# Side-chain preferences of a minibinder against a DUF458 domain-containing protein

A phenylalanine projects from a helix of the target, a DUF458 domain-containing protein from Bacillota, with charged residues lying a few turns further along. A 64-residue, three-helix minibinder is modelled against this surface. All structures and outcomes described here are computed predictions that have not been tested experimentally.

Target sequence: MKMTFFISPTKGRLSFNQVFRDMLAFVNEHPEDSYKLIVGTDSQVRTDVYYVTAIVVLRVGKGGRFYYTKERQRGMISLKQRIFLETARSLEVASRLAGKIMSIGKTDLNIEIHLDVGEQGKTKEIIREVVGMVTGSGFDARIKPDSYGASKVADKFTK

Starting binder: MTIEEKFKAAGEPGDVLPQILEILDDHKAKLLAEGIAKDDKTADQIVDKAANNLVKIKKFFKSQ

The two are predicted to dock like this:
Amino acid sequence: MKMTFFISPTKGRLSFNQVFRDMLAFVNEHPEDSYKLIVGTDSQVRTDVYYVTAIVVLRVGKGGRFYYTKERQRGMISLKQRIFLETARSLEVASRLAGKIMSIGKTDLNIEIHLDVGEQGKTKEIIREVVGMVTGSGFDARIKPDSYGASKVADKFTK
Amino acid sequence: MTIEEKFKAAGEPGDVLPQILEILDDHKAKLLAEGIAKDDKTADQIVDKAANNLVKIKKFFKSQ
């Protein structure tokens, strides 16, 4: 049974529950400030496809903290398939995060999904589909140019 | 109805169905291991909702 871990640049290897606790500690240092929770996934094609999912907790106007996990998927897939699976992986992480938030009754933390797609190119159908996945799951969707938090972190660590 | 049957009935994105099923199976395992779902029944309910939301998106594929 494979247990997935996250990487914090400052705290090293963390379980998902440790990520949640670290994120809460960050929010509780200044509970009077506004926070955004952002989840995003990006992919890198080598011999296999690698997906990096990032969780970002942003203290609005003041900085943030992030955690990422990297998973390999065997096989070749198209651009449309990669974007769809990126979205599904973000939703999987966001759903777990929402579940932890609800378990402690902290309903004032909302989760945004940042999608690494924009309006340039010939991907309007893909954009509509992935935005629908996110909004249909109850999360806020952000696309380029407004999707610069978690997808930017995820892209940085796919290399 | 099984999750696979839901996707097949909805006219799914066929060539990524195995990957979607893997993500959902891993999701269930993680929900239990991380204490988000306290038992198998609760985990199944959460995963079922996730699958239903993904099936809605497949209808958009068909309309393209």
């Amino acid at each position: 049974m494979k247990m997935t871990f996250f990487i914090s640049p400052t705290k090293g290897r963390l379980s998902f529950n440790q990520v949640f606790r670290d994120m809460l500690a960050f929010v509780n240092e200044h509970p009077e400030d506004s926070y955004k929770l952002i989840v995003g996934t990006d992919s890198q094609v080598r011999t296999d496809v690698y997906y990096v999912t990032a969780i970002v907790v942003l203290r609005v106007g003041k900085g943030g903290r992030f955690y990422y996990t990297k998973e390999r998927q065997r096989g070749m897939i198209s651009l449309k398939q990669r974007i769809f699976l990126e979205t599904a992986r973000s939703l999987e992480v966001a759903s777990r995060l929402a579940g932890k938030i609800m378990s402690i009754g902290k309903t004032d933390l909302n989760i945004e999904i940042h999608l690494d797609v924009g309006e340039q190119g010939k991907t309007k159908e893909i954009i509509r589909e992935v935005v629908g996945m996110v909004t249909g799951s109850g999360f806020d969707a952000r696309i380029k140019p407004d999707s610069y938090g978690a997808s930017k972190v995820a892209d940085k660590f796919t290399k | 109805m099984t999750i696979e049957e839901k996707f097949k009935a909805a006219g799914e994105p066929g060539d990524v169905l195995p990957q979607i099923l893997e993500i959902l199976d891993d999701h269930k395992a993680k929900l239990l291991a991380e204490g988000i779902a306290k038992d198998d029944k609760t985990a199944d309910q959460i995963v079922d909702k996730a699958a239903n939301n993904l099936v809605k998106i497949k209808k958009f594929f068909k309309s393209q």

Each variant carries substitutions in the binder and is compared with the parent sequence, meaning the best design up to that point.

## Helix 2 and the target's polar surface

E34Q, at the end of binder helix 2, scores far below the parent sequence. Glu34 forms a salt bridge with target Arg96, rests against Phe16 and makes backbone hydrogen bonds with Asn17 and Lys100. Glutamine has a similar shape but yields no reliable complex, suggesting that the negative charge matters.

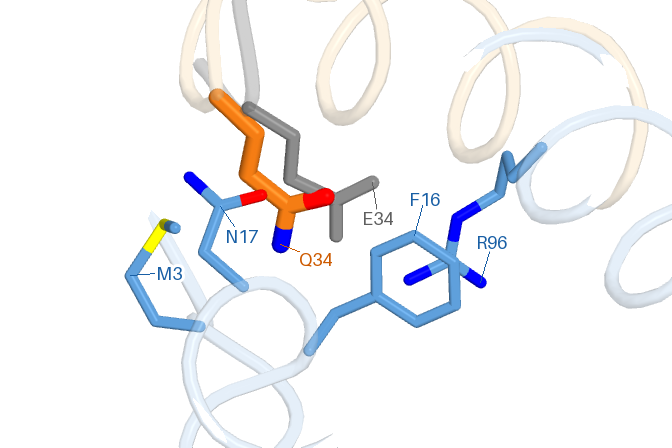
E34Q overlaid on the parent pose near target Phe16, Asn17 and Arg96, with the old side chain gray, the new one orange and target residues blue. Dashes in these pictures mark polar contacts in a single prediction; the text follows the consensus of the predictions, so the two can differ.

E22V is predicted to be harmless. Glu22, on helix 2, only grazes target Gln73, so little is surrendered when valine makes no stable contact. The binder's C-terminal end also loses contact with target Glu125 and Glu129 at no evident cost. The parent sequence is retained.

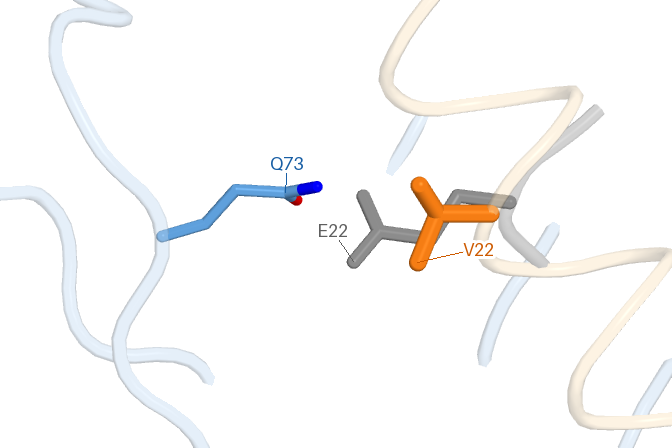
E22V beside target Gln73.

With Q19L, predicted affinity decreases sharply. Gln19 of helix 2 lies against target Gln73 and Leu85, whereas the leucine variant cannot be placed with confidence. This partly polar site may need a side chain capable of hydrogen bonding.

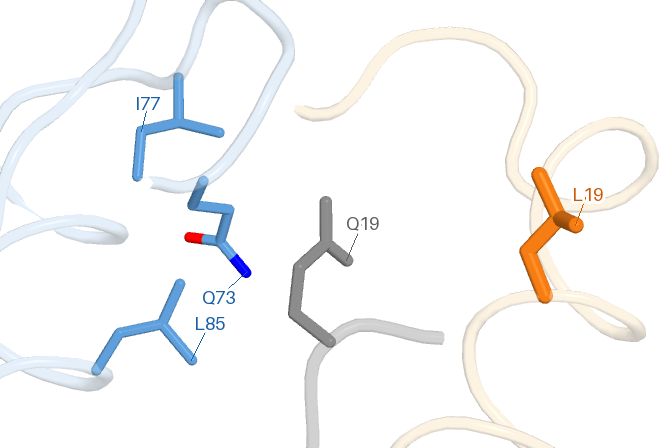
Q19L overlaid on the parent pose near target Gln73, Ile77 and Leu85.

## The Phe84 patch and the Arg96 region of the target

K58W, on helix 3, makes the modelled interaction much stronger. Lys58 has no lasting contact, while tryptophan lies against target Gln81 and Phe84, probably burying nonpolar surface under its broad ring. Nearby, binder Leu54 gains target Ala88 and binder Phe60 gains target Ile126, although some contacts with target Glu129 and Gly132 disappear. This variant becomes the parent sequence.

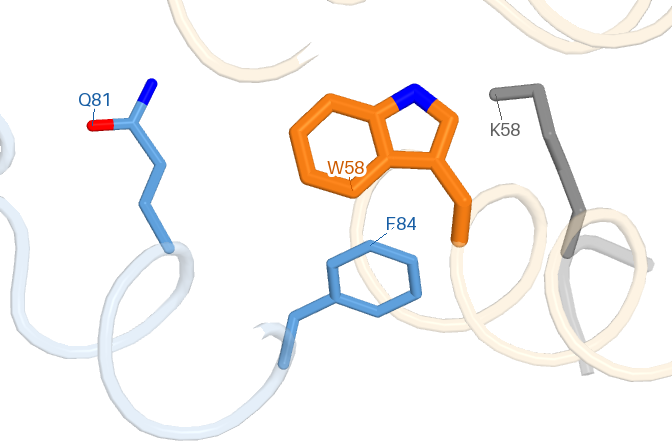
K58W with target Gln81 and Phe84.

K30E is predicted to be severely damaging. Lys30, on helix 2, forms a salt bridge with target Glu92 while lying close to the like-charged Arg96. Glutamate could in principle pair with that arginine, but no dependable binding mode emerges. Repulsion from target Glu92 is a likely cause.

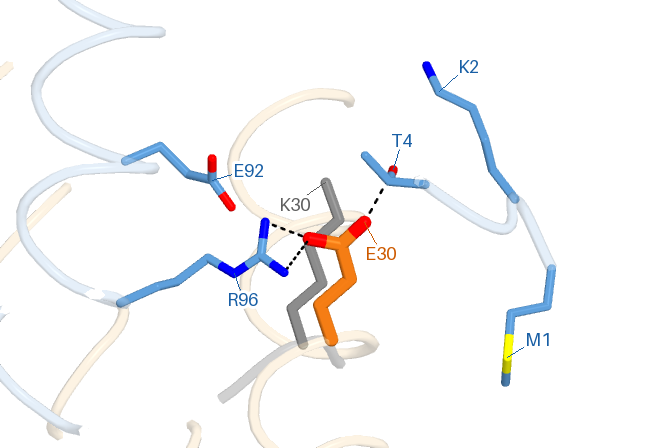
K30E near target Lys2, Glu92 and Arg96.

Predicted affinity increases with F61L on helix 3. Leucine keeps the phenylalanine's contacts with target Ile83, Phe84 and Val130 and gives up Lys80 and Ile126, while binder Ile20 gains target Leu85. The smaller side chain may fit more easily between the target helices. The substitution is carried forward.

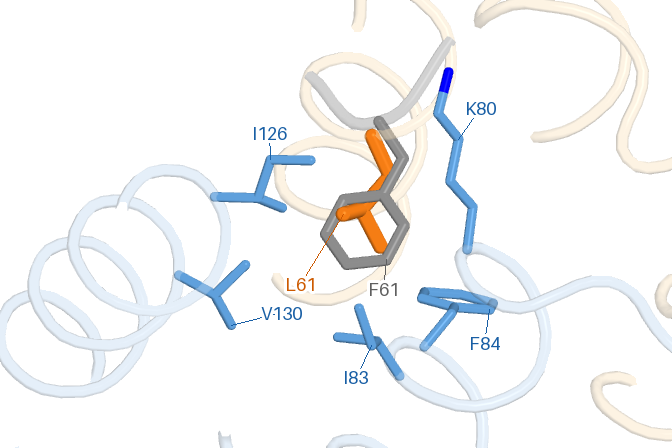
F61L among target Lys80, Ile83, Phe84, Ile126 and Val130.

E12M and D26N together score above the parent sequence, and both are kept. In the loop before helix 2, methionine reaches target Phe84 where glutamate had no stable partner, while position 26 merely brushes target Lys2 before and after. Binder Asp15 gains a hydrogen bond to target Gln81 and binder Val16 meets Phe84, though binder Ile20 and Ile57 lose some packing. Nonpolar cover from methionine is a plausible explanation, but neither substitution is tested alone.

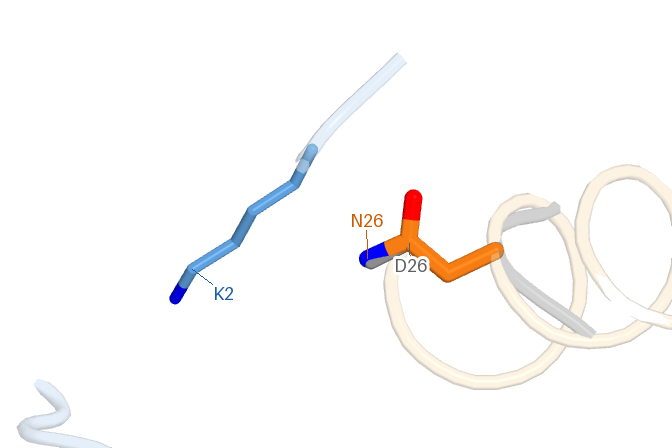
D26N beside target Lys2.

Combining I36Y with W58M makes the modelled interaction much weaker. Binder loop residue Ile36 touches target Arg96, Gly99 and Lys100, of which tyrosine retains only Gly99. Methionine at 58 keeps target Phe84 but loses Gln81, and binder Phe7 and Leu61 also shed contacts. Packing thins at both ends of the interface, so either substitution could be responsible, and neither is kept.

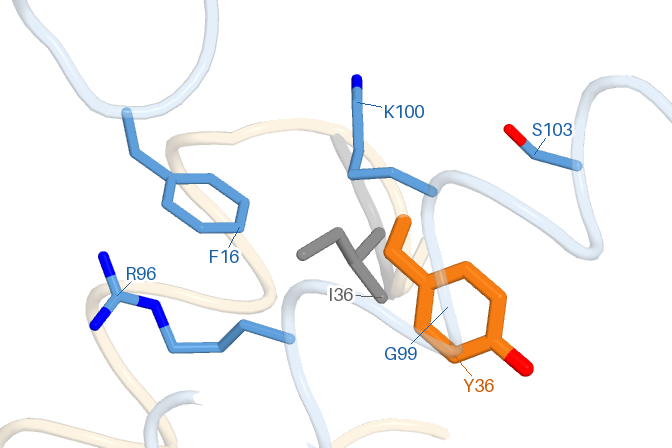
I36Y near target Phe16, Arg96, Gly99 and Lys100.

## The rim of the interface

Q19S with N53Q leaves predicted affinity essentially unchanged. Ser19 keeps target Leu85 and hydrogen-bonds to Gln73, consistent with a polar preference here. On helix 3, Asn53 scarcely reaches target Ser137, whereas glutamine hydrogen-bonds to it and to the Met133 backbone. Binder His27 loses its hydrogen bond to target Ser95, perhaps offsetting these gains. The pair is not adopted.

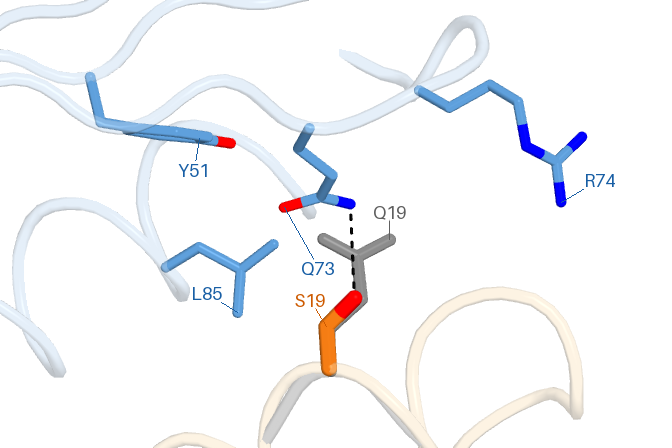
Q19S with target Tyr51, Gln73, Arg74 and Leu85.

F7I, on helix 1, is predicted to be tolerated but is not carried forward. Isoleucine loses the phenylalanine's contact with target Phe84. In possible compensation, binder Ile57 meets that ring, binder Ile20 meets target Leu85, and binder Gln19 hydrogen-bonds to target Arg89.

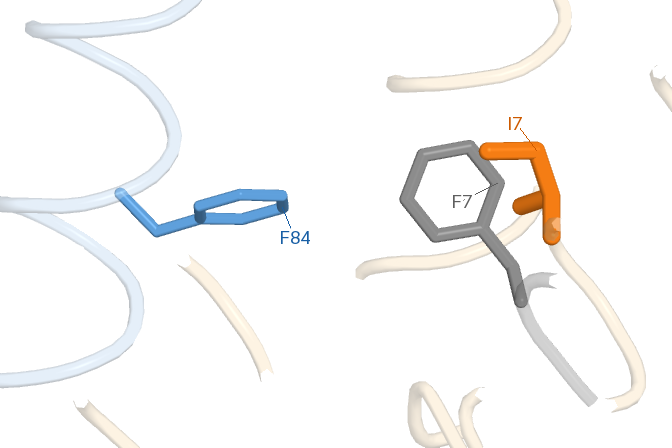
F7I beside target Phe84.

A29W scores level with the parent sequence, which stays in place. Alanine and tryptophan at this helix 2 position both touch only target Met1, so the added bulk finds no new partner.

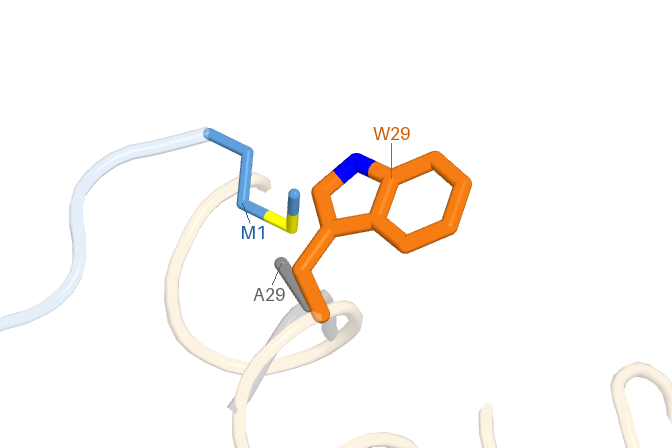
A29W beside target Met1.

## The packing faces of helices 2 and 3

The modelled interaction holds steady when E22G is paired with H27F. Glycine drops a marginal contact with target Gln73. Phenylalanine, like His27, lies against target Glu92 and Arg96, and it trades the hydrogen bond to Ser95 for packing, which suggests that this bond is dispensable. Neither substitution is retained.

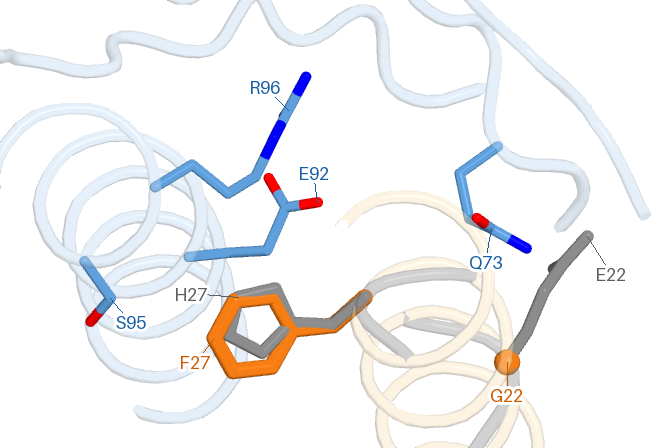
H27F and E22G with target Gln73, Glu92, Ser95 and Arg96.

I23V is predicted to be harmless, and the parent sequence stands. The shorter side chain keeps target Arg89 but no longer reaches Glu92, a contact that appears to matter little. Binder Ile20 gains target Leu85, while binder Asp15 loses its hydrogen bond to target Gln81.

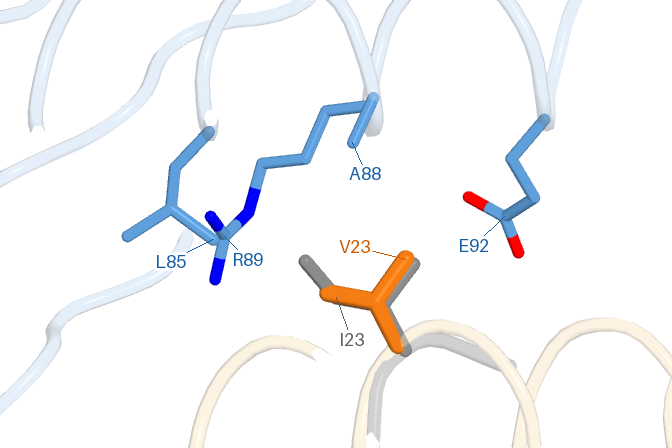
I23V near target Leu85, Ala88, Arg89 and Glu92.

F60V scores about the same as the parent sequence and is set aside. Phe60 spans target Ile126, Glu129, Val130 and Met133, whereas valine touches only Ile127. Binder Ile57 shifts from target Met133 to Phe84 and Thr87, and binder Phe7 leaves Phe84. The contacts do not clearly explain why so much lost packing is tolerated.

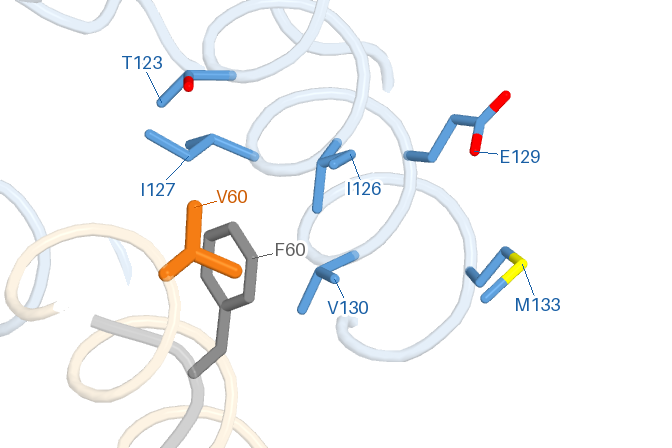
F60V among target Ile126, Ile127, Glu129, Val130 and Met133.

Predicted affinity barely moves with I20F. Phenylalanine preserves the isoleucine's contact with target Phe84 and adds Ala88, but binder Asp15 and Val16 lose contacts with target Gln81 and Phe84, respectively. The larger ring seems only to redistribute packing, and Ile20 stays.

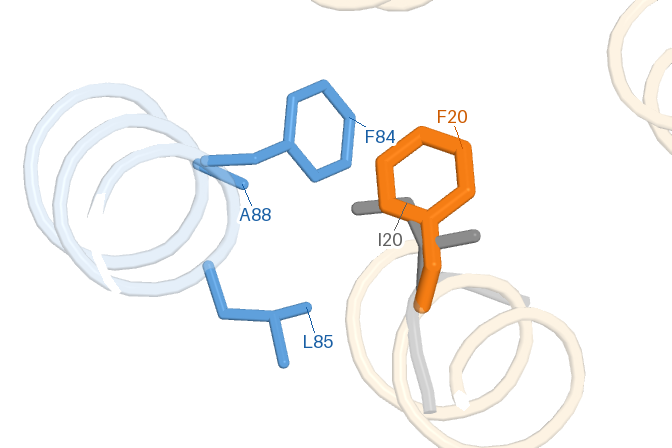
I20F with target Phe84, Leu85 and Ala88.

## The two ends of helix 2 and the adjoining helix 3

E34R with L54F is predicted to be very harmful. In the parent sequence, Glu34 pairs with target Arg96 and Leu54 sits against target Phe84 and Ala88; the variant has no credible docked arrangement. Arginine facing arginine probably causes repulsion, although crowding at position 54 cannot be excluded.

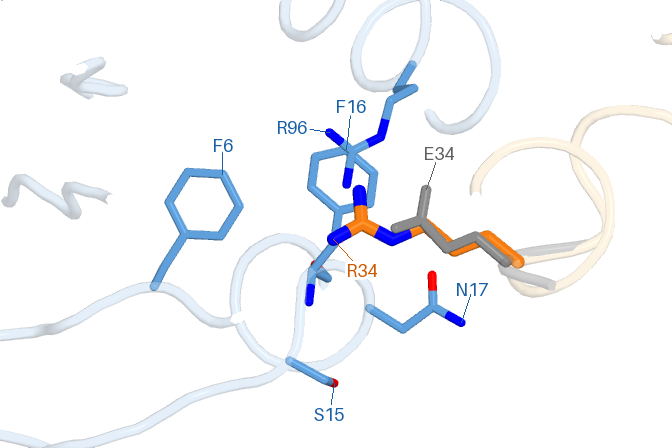
E34R overlaid on the parent pose near target Phe16, Asn17 and Arg96.

E34M scores far below the parent sequence. Methionine could offer nonpolar surface to target Phe16, but it cannot replace the carboxylate's salt bridge to Arg96, and the binder's placement becomes uncertain. Every replacement tried here removes the negative charge, which supports a need for it.

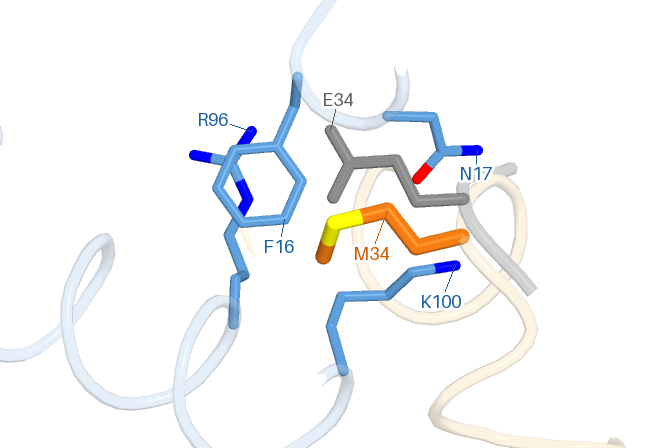
E34M overlaid on the parent pose near target Phe16, Asn17, Arg96 and Lys100.

Q19H with W58H is predicted to be tolerated, without displacing the parent sequence. His19 keeps the glutamine's contacts with target Gln73 and Leu85. His58 holds target Phe84 but loses Gln81, and binder Asp15 and Val16 each give up a contact. A smaller aromatic ring may therefore suffice at position 58, at least in this pairing.

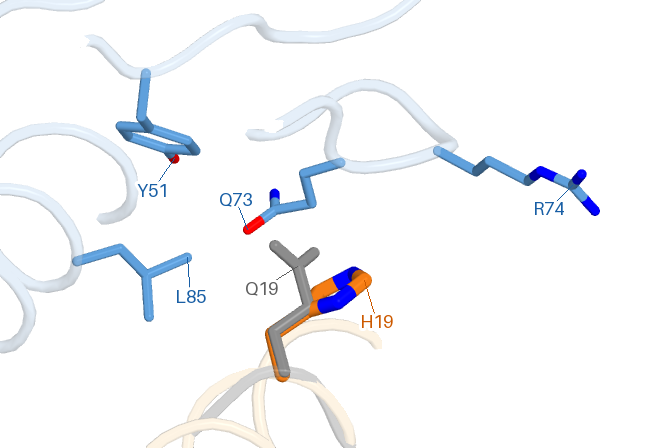
Q19H with target Tyr51, Gln73, Arg74 and Leu85.

## The interface as a whole

The best design carries E12M, D26N, K58W and F61L, and its predicted affinity is far above that of the starting binder. Its interface is modelled with confidence.

Final binder: MTIEEKFKAAGMPGDVLPQILEILDNHKAKLLAEGIAKDDKTADQIVDKAANNLVKIWKFLKSQ

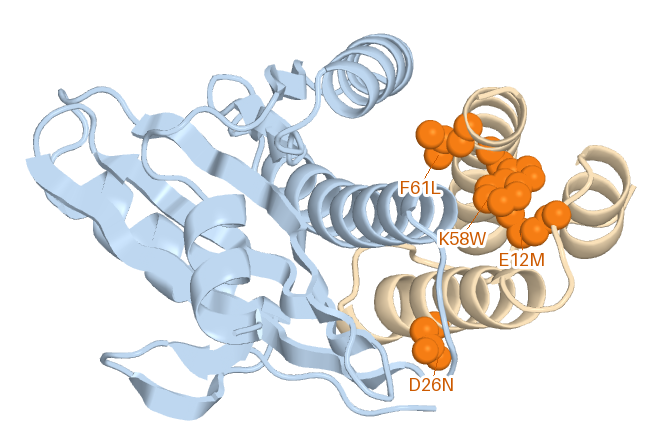
The final complex, with the target pale blue, the binder pale orange and side chains that differ from the start as orange spheres.

The predictions favor a binder that surrounds target Phe84 with nonpolar side chains. An aromatic residue at binder position 58 and a compact leucine at 61 are the best-supported choices, and methionine at 12 is predicted to be helpful alongside Asn26. At the charged end of the site, they favor an acidic residue at binder position 34 facing target Arg96 and a basic one at 30 facing target Glu92. Binder position 19 appears to need a polar side chain, such as glutamine, serine or histidine.

Binder positions 7, 20, 22, 23, 27, 29, 53 and 60 accept the substitutions tried without predicted gain. The changes to avoid, according to the predictions, are removing the negative charge at 34, reversing the charge at 30, placing leucine at 19, and combining tyrosine at 36 with methionine at 58.